# Side-chain replacements in a nanobody against ribosomal protein uS4c

The site on small ribosomal subunit protein uS4c posed a mixed chemical problem: exposed nonpolar side chains lay among acidic and basic ones, so a binder had to cover the former while accommodating both kinds of charge. Structures and outcomes were computed rather than measured, with effects on binding inferred from modelled complexes.

Target sequence: MSRYRGPRLKKIRRLGALPGLTSKGTRPGSDLRNQFRSGKRSQYRIRLEEKQKLRFHYGLTERQLLRYVHIAGKAKGSTGQVLLQLLEMRLDNILFRLGMAPTIPGARQLVNHRHILVNGRIVDIPSYRCKPRDIITTKDKQRSKVLIQNNMDSSTREELPKHLTLDSFQHKGLVNQIIDSKWVGLKINELLVVEYYSRQT

Starting nanobody: QVQLVESGGGLVQVGGSLRLSCVVSGSFNEDWVRGWYRQAPGKRREMVADIFAEPFTEYAGSVKGRFTISRDNAKKTSYLQMNNVKPEDTGVYYCRLGNRDSYWGQGTQVTVSS

Computed backbone of the complex, before any changes:
């Protein structure tokens, strides 16, 4: 009997836990090759792997991630922290953090298929940048309500991050504030990601 | 174990006022959503008002400007101030507390007479 080994599970084994990409996980330390391997390019590989972890978690192309790094670099404050804020405030990620989708790709599908309203209007752009006071709701159609309810019924009962409020009964979410970087659900060293891109100049 | 008890219902004349109270007991988080719902005979339960997070409140269109939801965290109580009541406001009023889970009171009857 063969085991399922989809592309998402391979990426988890190589990069560690990617909760935004898949709800399936791996046990820590299950790939002993990573524990004993070293070499000349270990610093480059560390930065690359951290960057790939971020990209695959949020479901971004290389071009999209570079654009976010560029925007974050122009902002005041820590480039790495601003980068994480930009990514965490994406509509597809907000839906994932609310439990309205089990993964970020799943959330992106909900948005693309026009199941999601922001402030009473349909938004079909997964990269829509949510801002404080945005109210996220489900389209008033039975199919949309059933999809969201099924996702919430199957979601983990983890505490919501402090920047989000949820009413599961009404399928309603509120963005209270811009996320504090310490509430990011991905275990990531954002400095390594910024360093990866700074060496490209 | 979370329990909710409504009080303050009763008979009120058209155009009058009534204040409903909902006392919450047990272990709960003050950041959870507070809400009031109502059900008229033969109709579905509908949302009347809620507090998502301060200062975010919402009202059904039929009660906006007449009803006010508030809370007192020290008393573990939420309130629904009903002003200028109309016959269509007649029904059983339920308070709700929740986030991912919903906790409901037993309901209190409000009857608006002419």
């Amino acid at each position: 009997m063969s085991r399922y080994r989809g592309p998402r599970l391979k990426k988890i084994r190589r990069l560690g836990a990617l909760p935004g990409l898949t709800s399936k996980g791996t046990r820590p330390g299950s790939d002993l090759r990573n524990q004993f391997r070293s070499g000349k390019r270990s610093q480059y590989r560390i930065r690359l792997e951290e960057k790939q972890k971020l990209r695959f978690h949020y479901g971004l192309t290389e071009r999209q991630l570079l654009r976010y790094v560029h925007i974050a670099g122009k902002a005041k404050g820590s480039t790495g922290q601003v980068l994480l804020q930009l990514l965490e405030m994406r509509l597809d990620n907000i839906l994932f953090r609310l439990g309205m989708a089990p993964t970020i790709p799943g959330a992106r599908q909900l948005v693309n298929h026009r199941h999601i309203l922001v402030n009473g209007r349909i938004v079909d752009i997964p990269s829509y940048r949510c801002k404080p006071r945005d109210i996220i709701t489900t389209k008033d159609k039975q199919r949309s309500k059933v999809l969201i309810q099924n996702n919430m019924d199957s979601s983990t009962r983890e505490e919501l991050p402090k920047h989000l409020t949820l009413d599961s009964f009404q399928h309603k979410g509120l963005v209270n504030q811009i996320i504090d970087s310490k509430w990011v659900g991905l275990k990531i060293n954002e400095l390594l990601v910024v360093e990866y891109y700074s060496r490209q100049t | 174990q979370v329990q909710l008890v409504e009080s303050g219902g009763g008979l009120v004349q058209v155009g009058g006022s009534l204040r409903l109270s909902c006392v919450v007991s047990g272990s709960f988080n003050e950041d959870w959503v507070r809400g009031w719902y109502r059900q008229a005979p033969g109709k579905r339960r509908e949302m009347v008002a809620d507090i998502f997070a301060e200062p975010f409140t919402e009202y059904a269109g039929s009660v906006k400007g007449r009803f006010t939801i508030s809370r007192d965290n020290a008393k573990k109580t939420s309130y629904l101030q009903m002003n200028n009541v109309k016959p269509e406001d007649t029904g059983v009023y339920y308070c709700r507390l929740g986030n991912r889970d919903s906790y409901w009171g037993q309901g209190t009857q409000v009857t608006v007479s002419s």

Residues were numbered sequentially along each chain, not by an antibody scheme. Each variant was built on and compared with the template, the best design up to that point. All replacements were in the binder.

Variant 1. With Glu58Asp installed, the binder was predicted to be equivalent to the template, which was kept. In CDR2, Glu58 had rested against target Lys172 and formed a salt bridge with it. The shorter Asp retained the bridge, suggesting that the extra nonpolar contact mattered little.

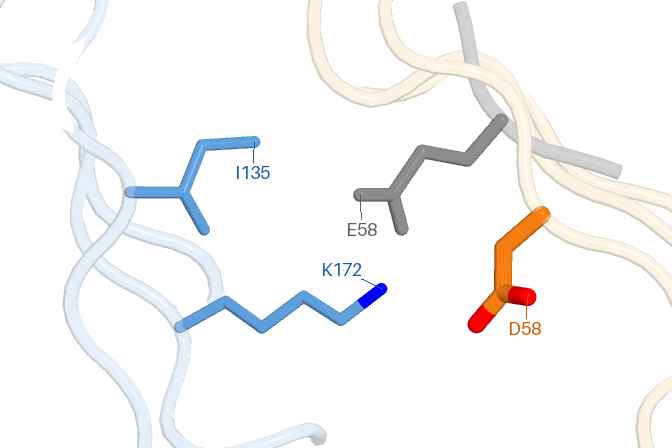
Glu58Asp beside target Ile135 and Lys172, with the old side chain gray, the new one orange and target residues blue. Only one of the repeated predictions is pictured each time, with dashes for its possible hydrogen bonds; the text follows the consensus of the predictions, so the two can differ.

Variant 2. Arg96Lys was classed as strongly affinity-lowering in the prediction. In CDR3, Arg96 had paired with target Asp167 and lain against target Phe169. Lys preserved the charge but yielded no reliable complex, so the flat guanidinium group or its reach probably mattered.

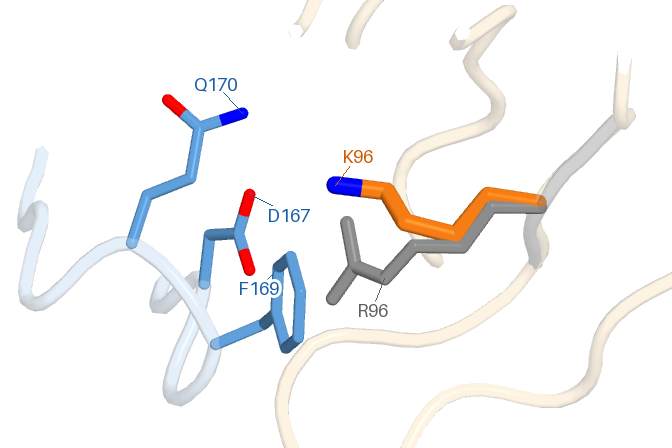
Arg96Lys laid onto the template's pose, near target Asp167, Phe169 and Gln170.

Variant 3. Pro55Lys with Ser102Glu neither raised nor lowered predicted affinity, and neither was retained. Position 55 in CDR2 made no stable contact in either form. In CDR3, Glu102 met target Phe169, which Ser had only grazed, but brought negative charge near target Asp167; these effects may have cancelled.

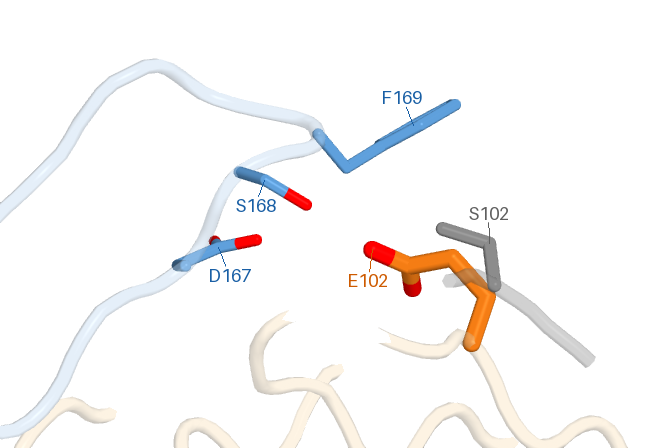
Ser102Glu beside target Asp167, Ser168 and Phe169.

Variant 4. With Phe52Val and Phe56Ser, the modelled binder was far inferior. In CDR2, Phe52 had covered target Asp167, Lys172 and Leu174, and Phe56 had covered target Arg133 and Leu174. No dependable pose remained, probably because too much nonpolar surface was removed, although the replacements could not be separated.

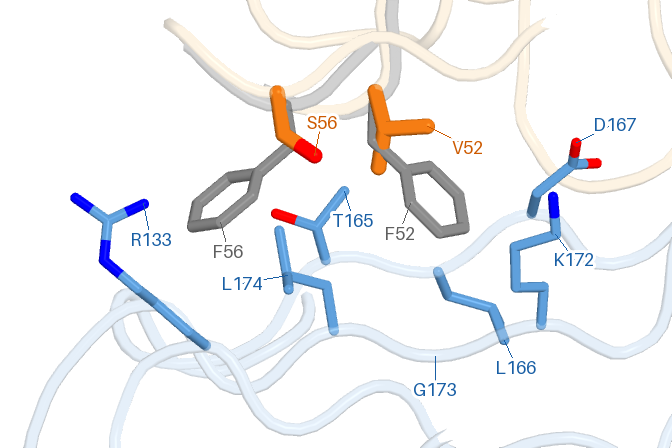
Phe52Val and Phe56Ser laid onto the template's pose, near target Arg133, Asp167, Lys172 and Leu174.

Variant 5. Phe52Trp was predicted to be strongly affinity-enhancing and entered the template. The indole kept the contacts with target Asp167, Lys172 and Leu174 and extended to Thr165, apparently covering these strands more fully. Binder Asp50 gained a hydrogen bond to target Gln170, and binder Arg100 gained one to the backbone of target Glu158. Binder Phe56 exchanged target Arg133 for Ile135.

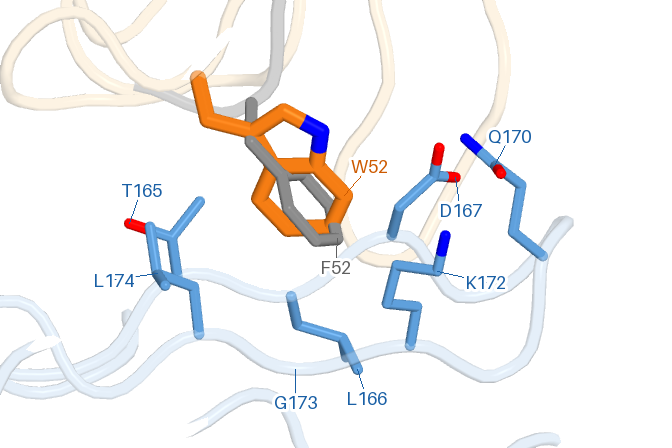
Phe52Trp against target Thr165, Asp167, Lys172 and Leu174.

Variant 6. Asn29Asp with Phe56Gln lowered computed affinity. In CDR1, Asp29 lost the faint contact of Asn with target Glu159. Gln56 still met target Ile135 and hydrogen-bonded to the backbone of target Arg133, but left Leu174. Uncovering that leucine was a plausible cost, though neither replacement was tested alone.

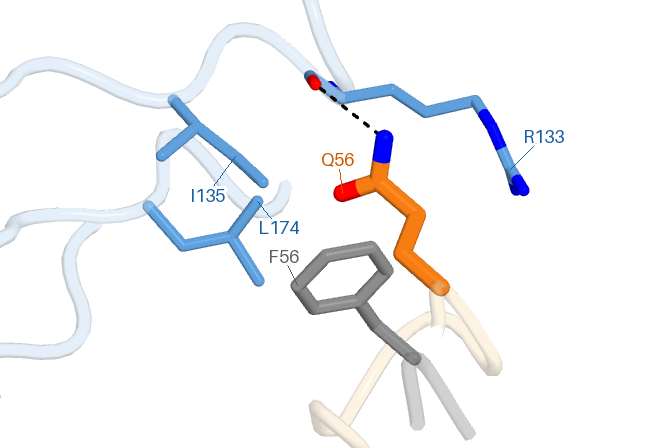
Phe56Gln beside target Arg133, Ile135 and Leu174.

Variant 7. Arg96Trp gave a far inferior binder in the model. Trp lay against target Asp167 but lost both the salt bridge and the contact with target Phe169. New hydrogen bonds from binder Tyr37 and Arg100 did not compensate. Together with the Lys result, this suggested that neither a flat group nor a positive charge sufficed alone.

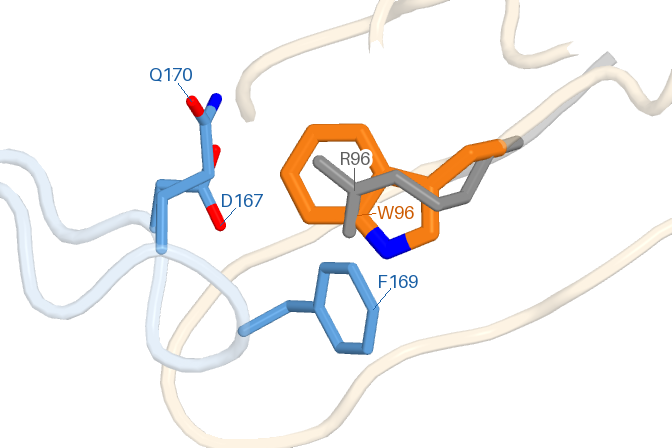
Arg96Trp beside target Asp167, Phe169 and Gln170.

Variant 8. Asn99Leu with Arg100Trp was predicted to be sharply affinity-lowering. Both original CDR3 residues had hydrogen-bonded through their backbones to target Ser168. Arg100 had also bonded to the backbones of target Thr156 and Glu158 and lain against Leu160. The variant had no credible pose, so the responsible replacement could not be identified.

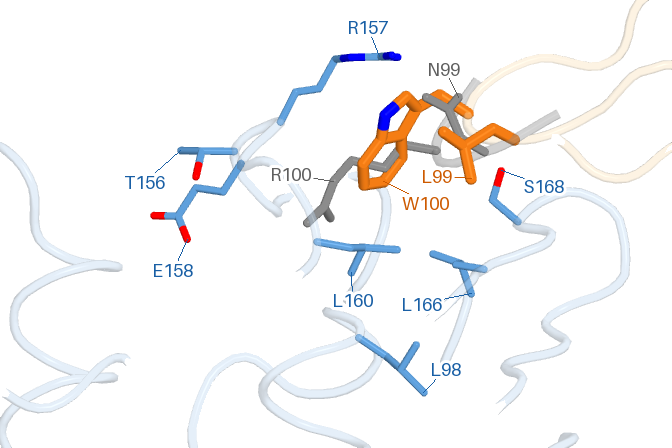
Asn99Leu and Arg100Trp near target Thr156, Glu158, Leu160 and Ser168.

Variant 9. Asn99Arg greatly lowered predicted affinity. Arg99 kept the backbone bonds to target Ser168 and reached target Leu160, while binder Arg100 lost its contacts with both. The neighbours may have competed for space, but the contacts did not clearly account for so large a penalty.

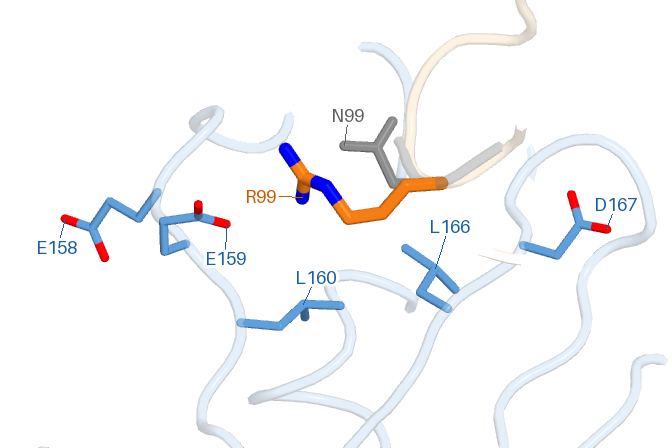
Asn99Arg near target Glu158, Glu159, Leu160 and Leu166.

Variant 10. With Glu58Leu and Arg96Asp installed, the computed binder was far inferior and had no trustworthy pose. The pair removed the partners of target Lys172 and Asp167. Placing an acid opposite Asp167 was the likelier cause, given the earlier sensitivity of position 96, but this was not isolated.

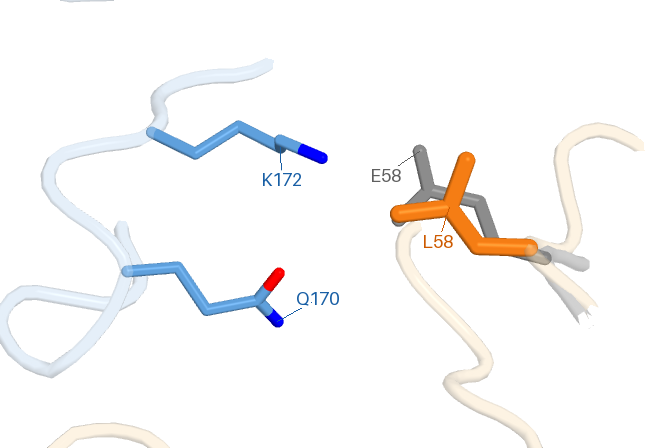
Glu58Leu laid onto the template's pose, near target Gln170 and Lys172.

Variant 11. Asp31Tyr was strongly affinity-lowering in the model. In CDR1, Asp31 had only brushed target Thr165, whereas Tyr settled against target Asn176. Binder Val33 and Arg100 gained contacts, and binder Asn99 lost a hydrogen bond to target Ser168. These modest changes left the size of the decline unexplained.

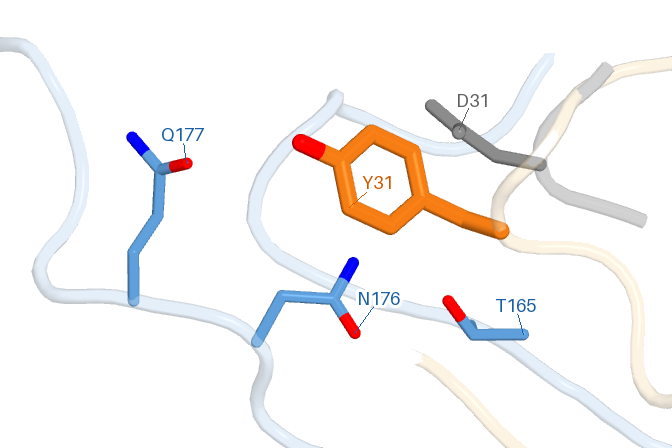
Asp31Tyr near target Thr165, Asn176 and Gln177.

Variant 12. Glu58Gln with Asp101Gln left predicted affinity about level, and the template stood. The salt bridge from position 58 to target Lys172 became a hydrogen bond. In CDR3, the bridge from position 101 to target Arg157 dwindled to a marginal contact. Neither charge therefore appeared essential.

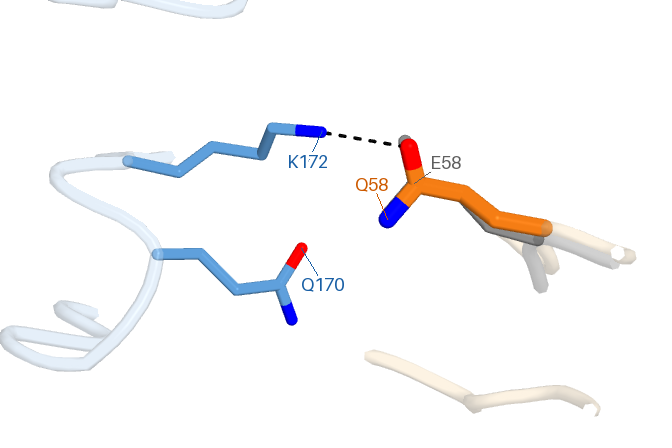
Glu58Gln beside target Gln170 and Lys172.

Variant 13. With Trp52Asp, the binder was predicted to be far inferior, and no reliable pose emerged. The indole had spanned target Thr165, Asp167, Lys172 and Leu174. A small carboxylate presumably could not cover this surface and may also have repelled Asp167.

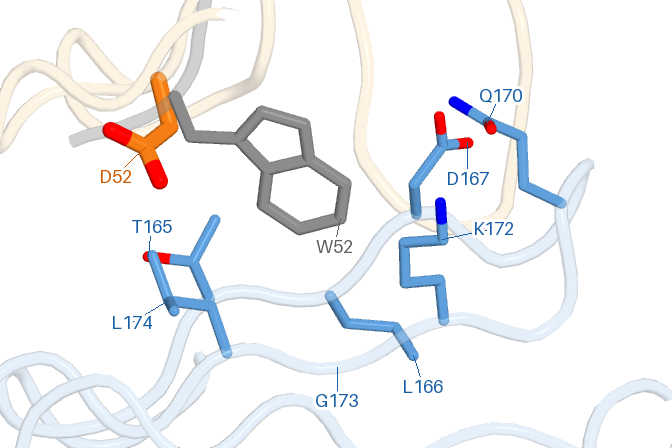
Trp52Asp laid onto the template's pose, near target Thr165, Asp167, Lys172 and Leu174.

Variant 14. Asn99Tyr was computed to be affinity-preserving and was not adopted. Tyr kept the backbone bonds to target Ser168, contacted target Leu160 and Leu166, and hydrogen-bonded to the Leu160 backbone. Binder Arg100 lost the same contacts as in variant 9, so that loss alone could not explain the earlier penalty. The additional contacts of Tyr may have compensated here.

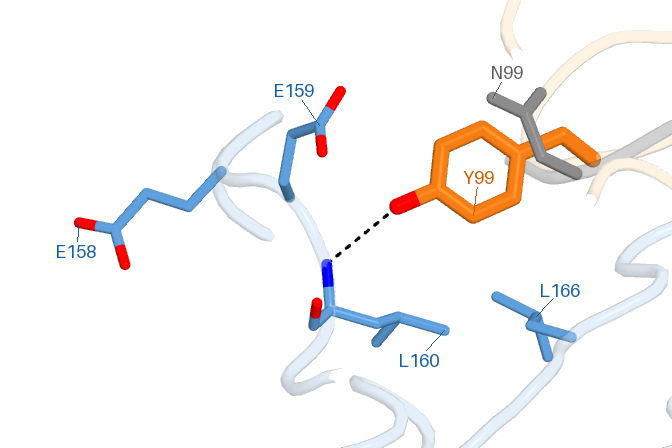
Asn99Tyr near target Glu158, Glu159, Leu160 and Leu166.

Variant 15. Glu54Leu with Phe56Ile raised predicted affinity, and both were carried forward. In CDR2, Glu54 had made no lasting contact, whereas Leu met target Arg133, Leu174 and Asn176. Ile56 kept target Ile135 and Leu174 and added Arg133. Broader nonpolar coverage by the pair apparently outweighed the loss of the backbone bond from binder Arg100 to target Ser168.

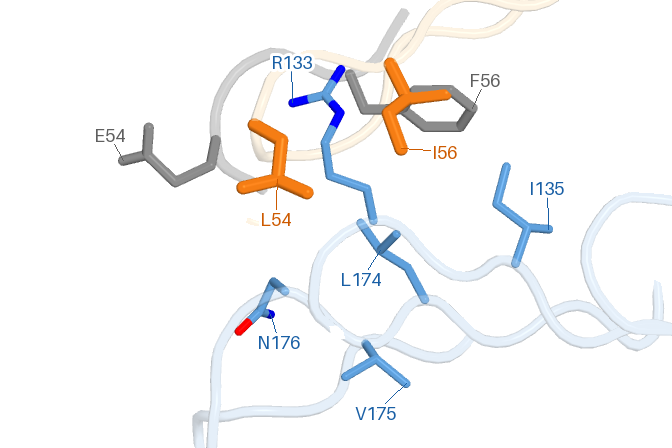
Glu54Leu and Phe56Ile against target Arg133, Ile135, Leu174 and Asn176.

Variant 16. With Ala53Pro installed, the modelled binder was superior and became the template. Ala had scarcely reached target Leu174, while the proline ring fitted against both Leu174 and Thr165 and may have stiffened CDR2. Binder Trp52 gained target Gly173, and binder Arg100 recovered its bond to target Ser168, although binder Val33 left target Asp167.

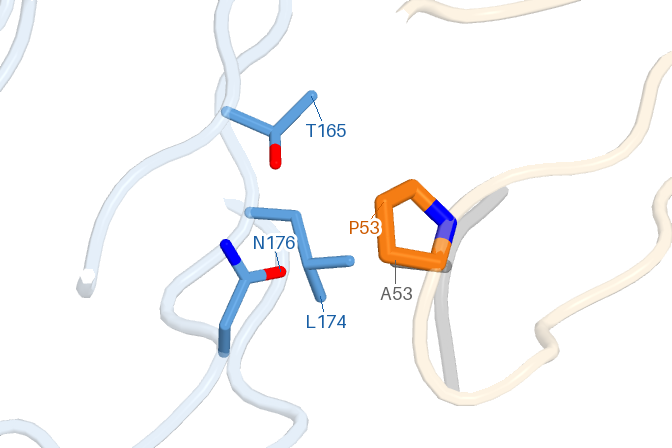
Ala53Pro beside target Thr165, Leu174 and Asn176.

Variant 17. Arg100Phe with Asp101Glu was predicted to be affinity-preserving, leaving the template unchanged. Phe100 gave up the hydrogen bonds to the backbones of target Thr156 and Glu158 but lay against target Arg157, Glu158, Leu160 and Leu166. Glu101 maintained the salt bridge to Arg157. Nonpolar contact seemed to substitute for hydrogen bonding.

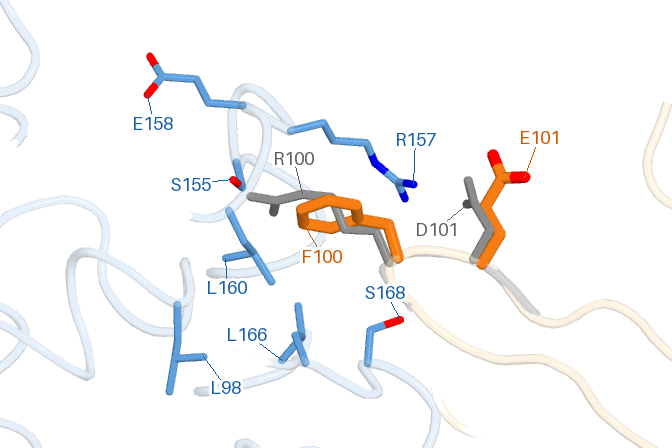
Arg100Phe and Asp101Glu near target Arg157, Glu158, Leu160 and Leu166.

The best design overall was variant 16, which combined Phe52Trp, Ala53Pro, Glu54Leu and Phe56Ile, all in CDR2. Its modelled interface was confidently placed, and it was predicted to bind far better than the starting nanobody.

Final sequence: QVQLVESGGGLVQVGGSLRLSCVVSGSFNEDWVRGWYRQAPGKRREMVADIWPLPITEYAGSVKGRFTISRDNAKKTSYLQMNNVKPEDTGVYYCRLGNRDSYWGQGTQVTVSS

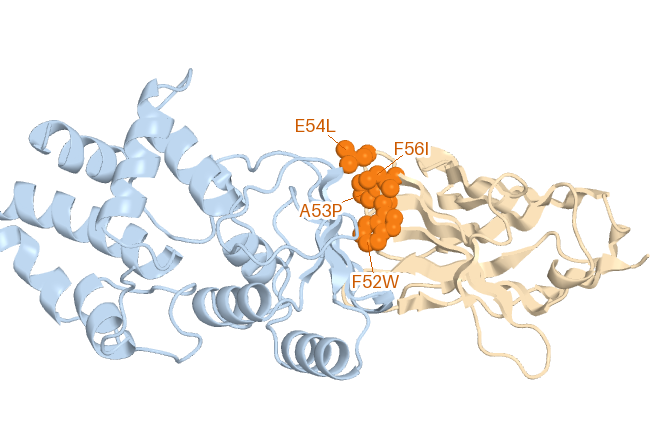
The final complex, with the target pale blue, the binder pale orange and side chains that differ from the start shown as orange spheres.

For this target, the predictions favored broad nonpolar coverage around target Leu174, supplied by a large aromatic at binder position 52, Pro at 53 and aliphatic side chains at 54 and 56. They also favored Arg at binder position 96, pairing with target Asp167 and joining framework Tyr37 and Trp104 against target Phe169. Backbone bonds from binder positions 99 and 100 to target Ser168 further anchored CDR3, with Asn or Tyr accepted at 99 and Arg or Phe at 100, the latter tested alongside Glu101. Binder positions 58 and 101 accepted either acid or Gln in the combinations tried. The predictions argued against an acid at 52, any tested substitute for Arg96, Arg at 99 and Tyr at 31. Less certainly, because they were tested only in pairs, they disfavored Val at 52, polar side chains at 56 and Leu99 combined with Trp100.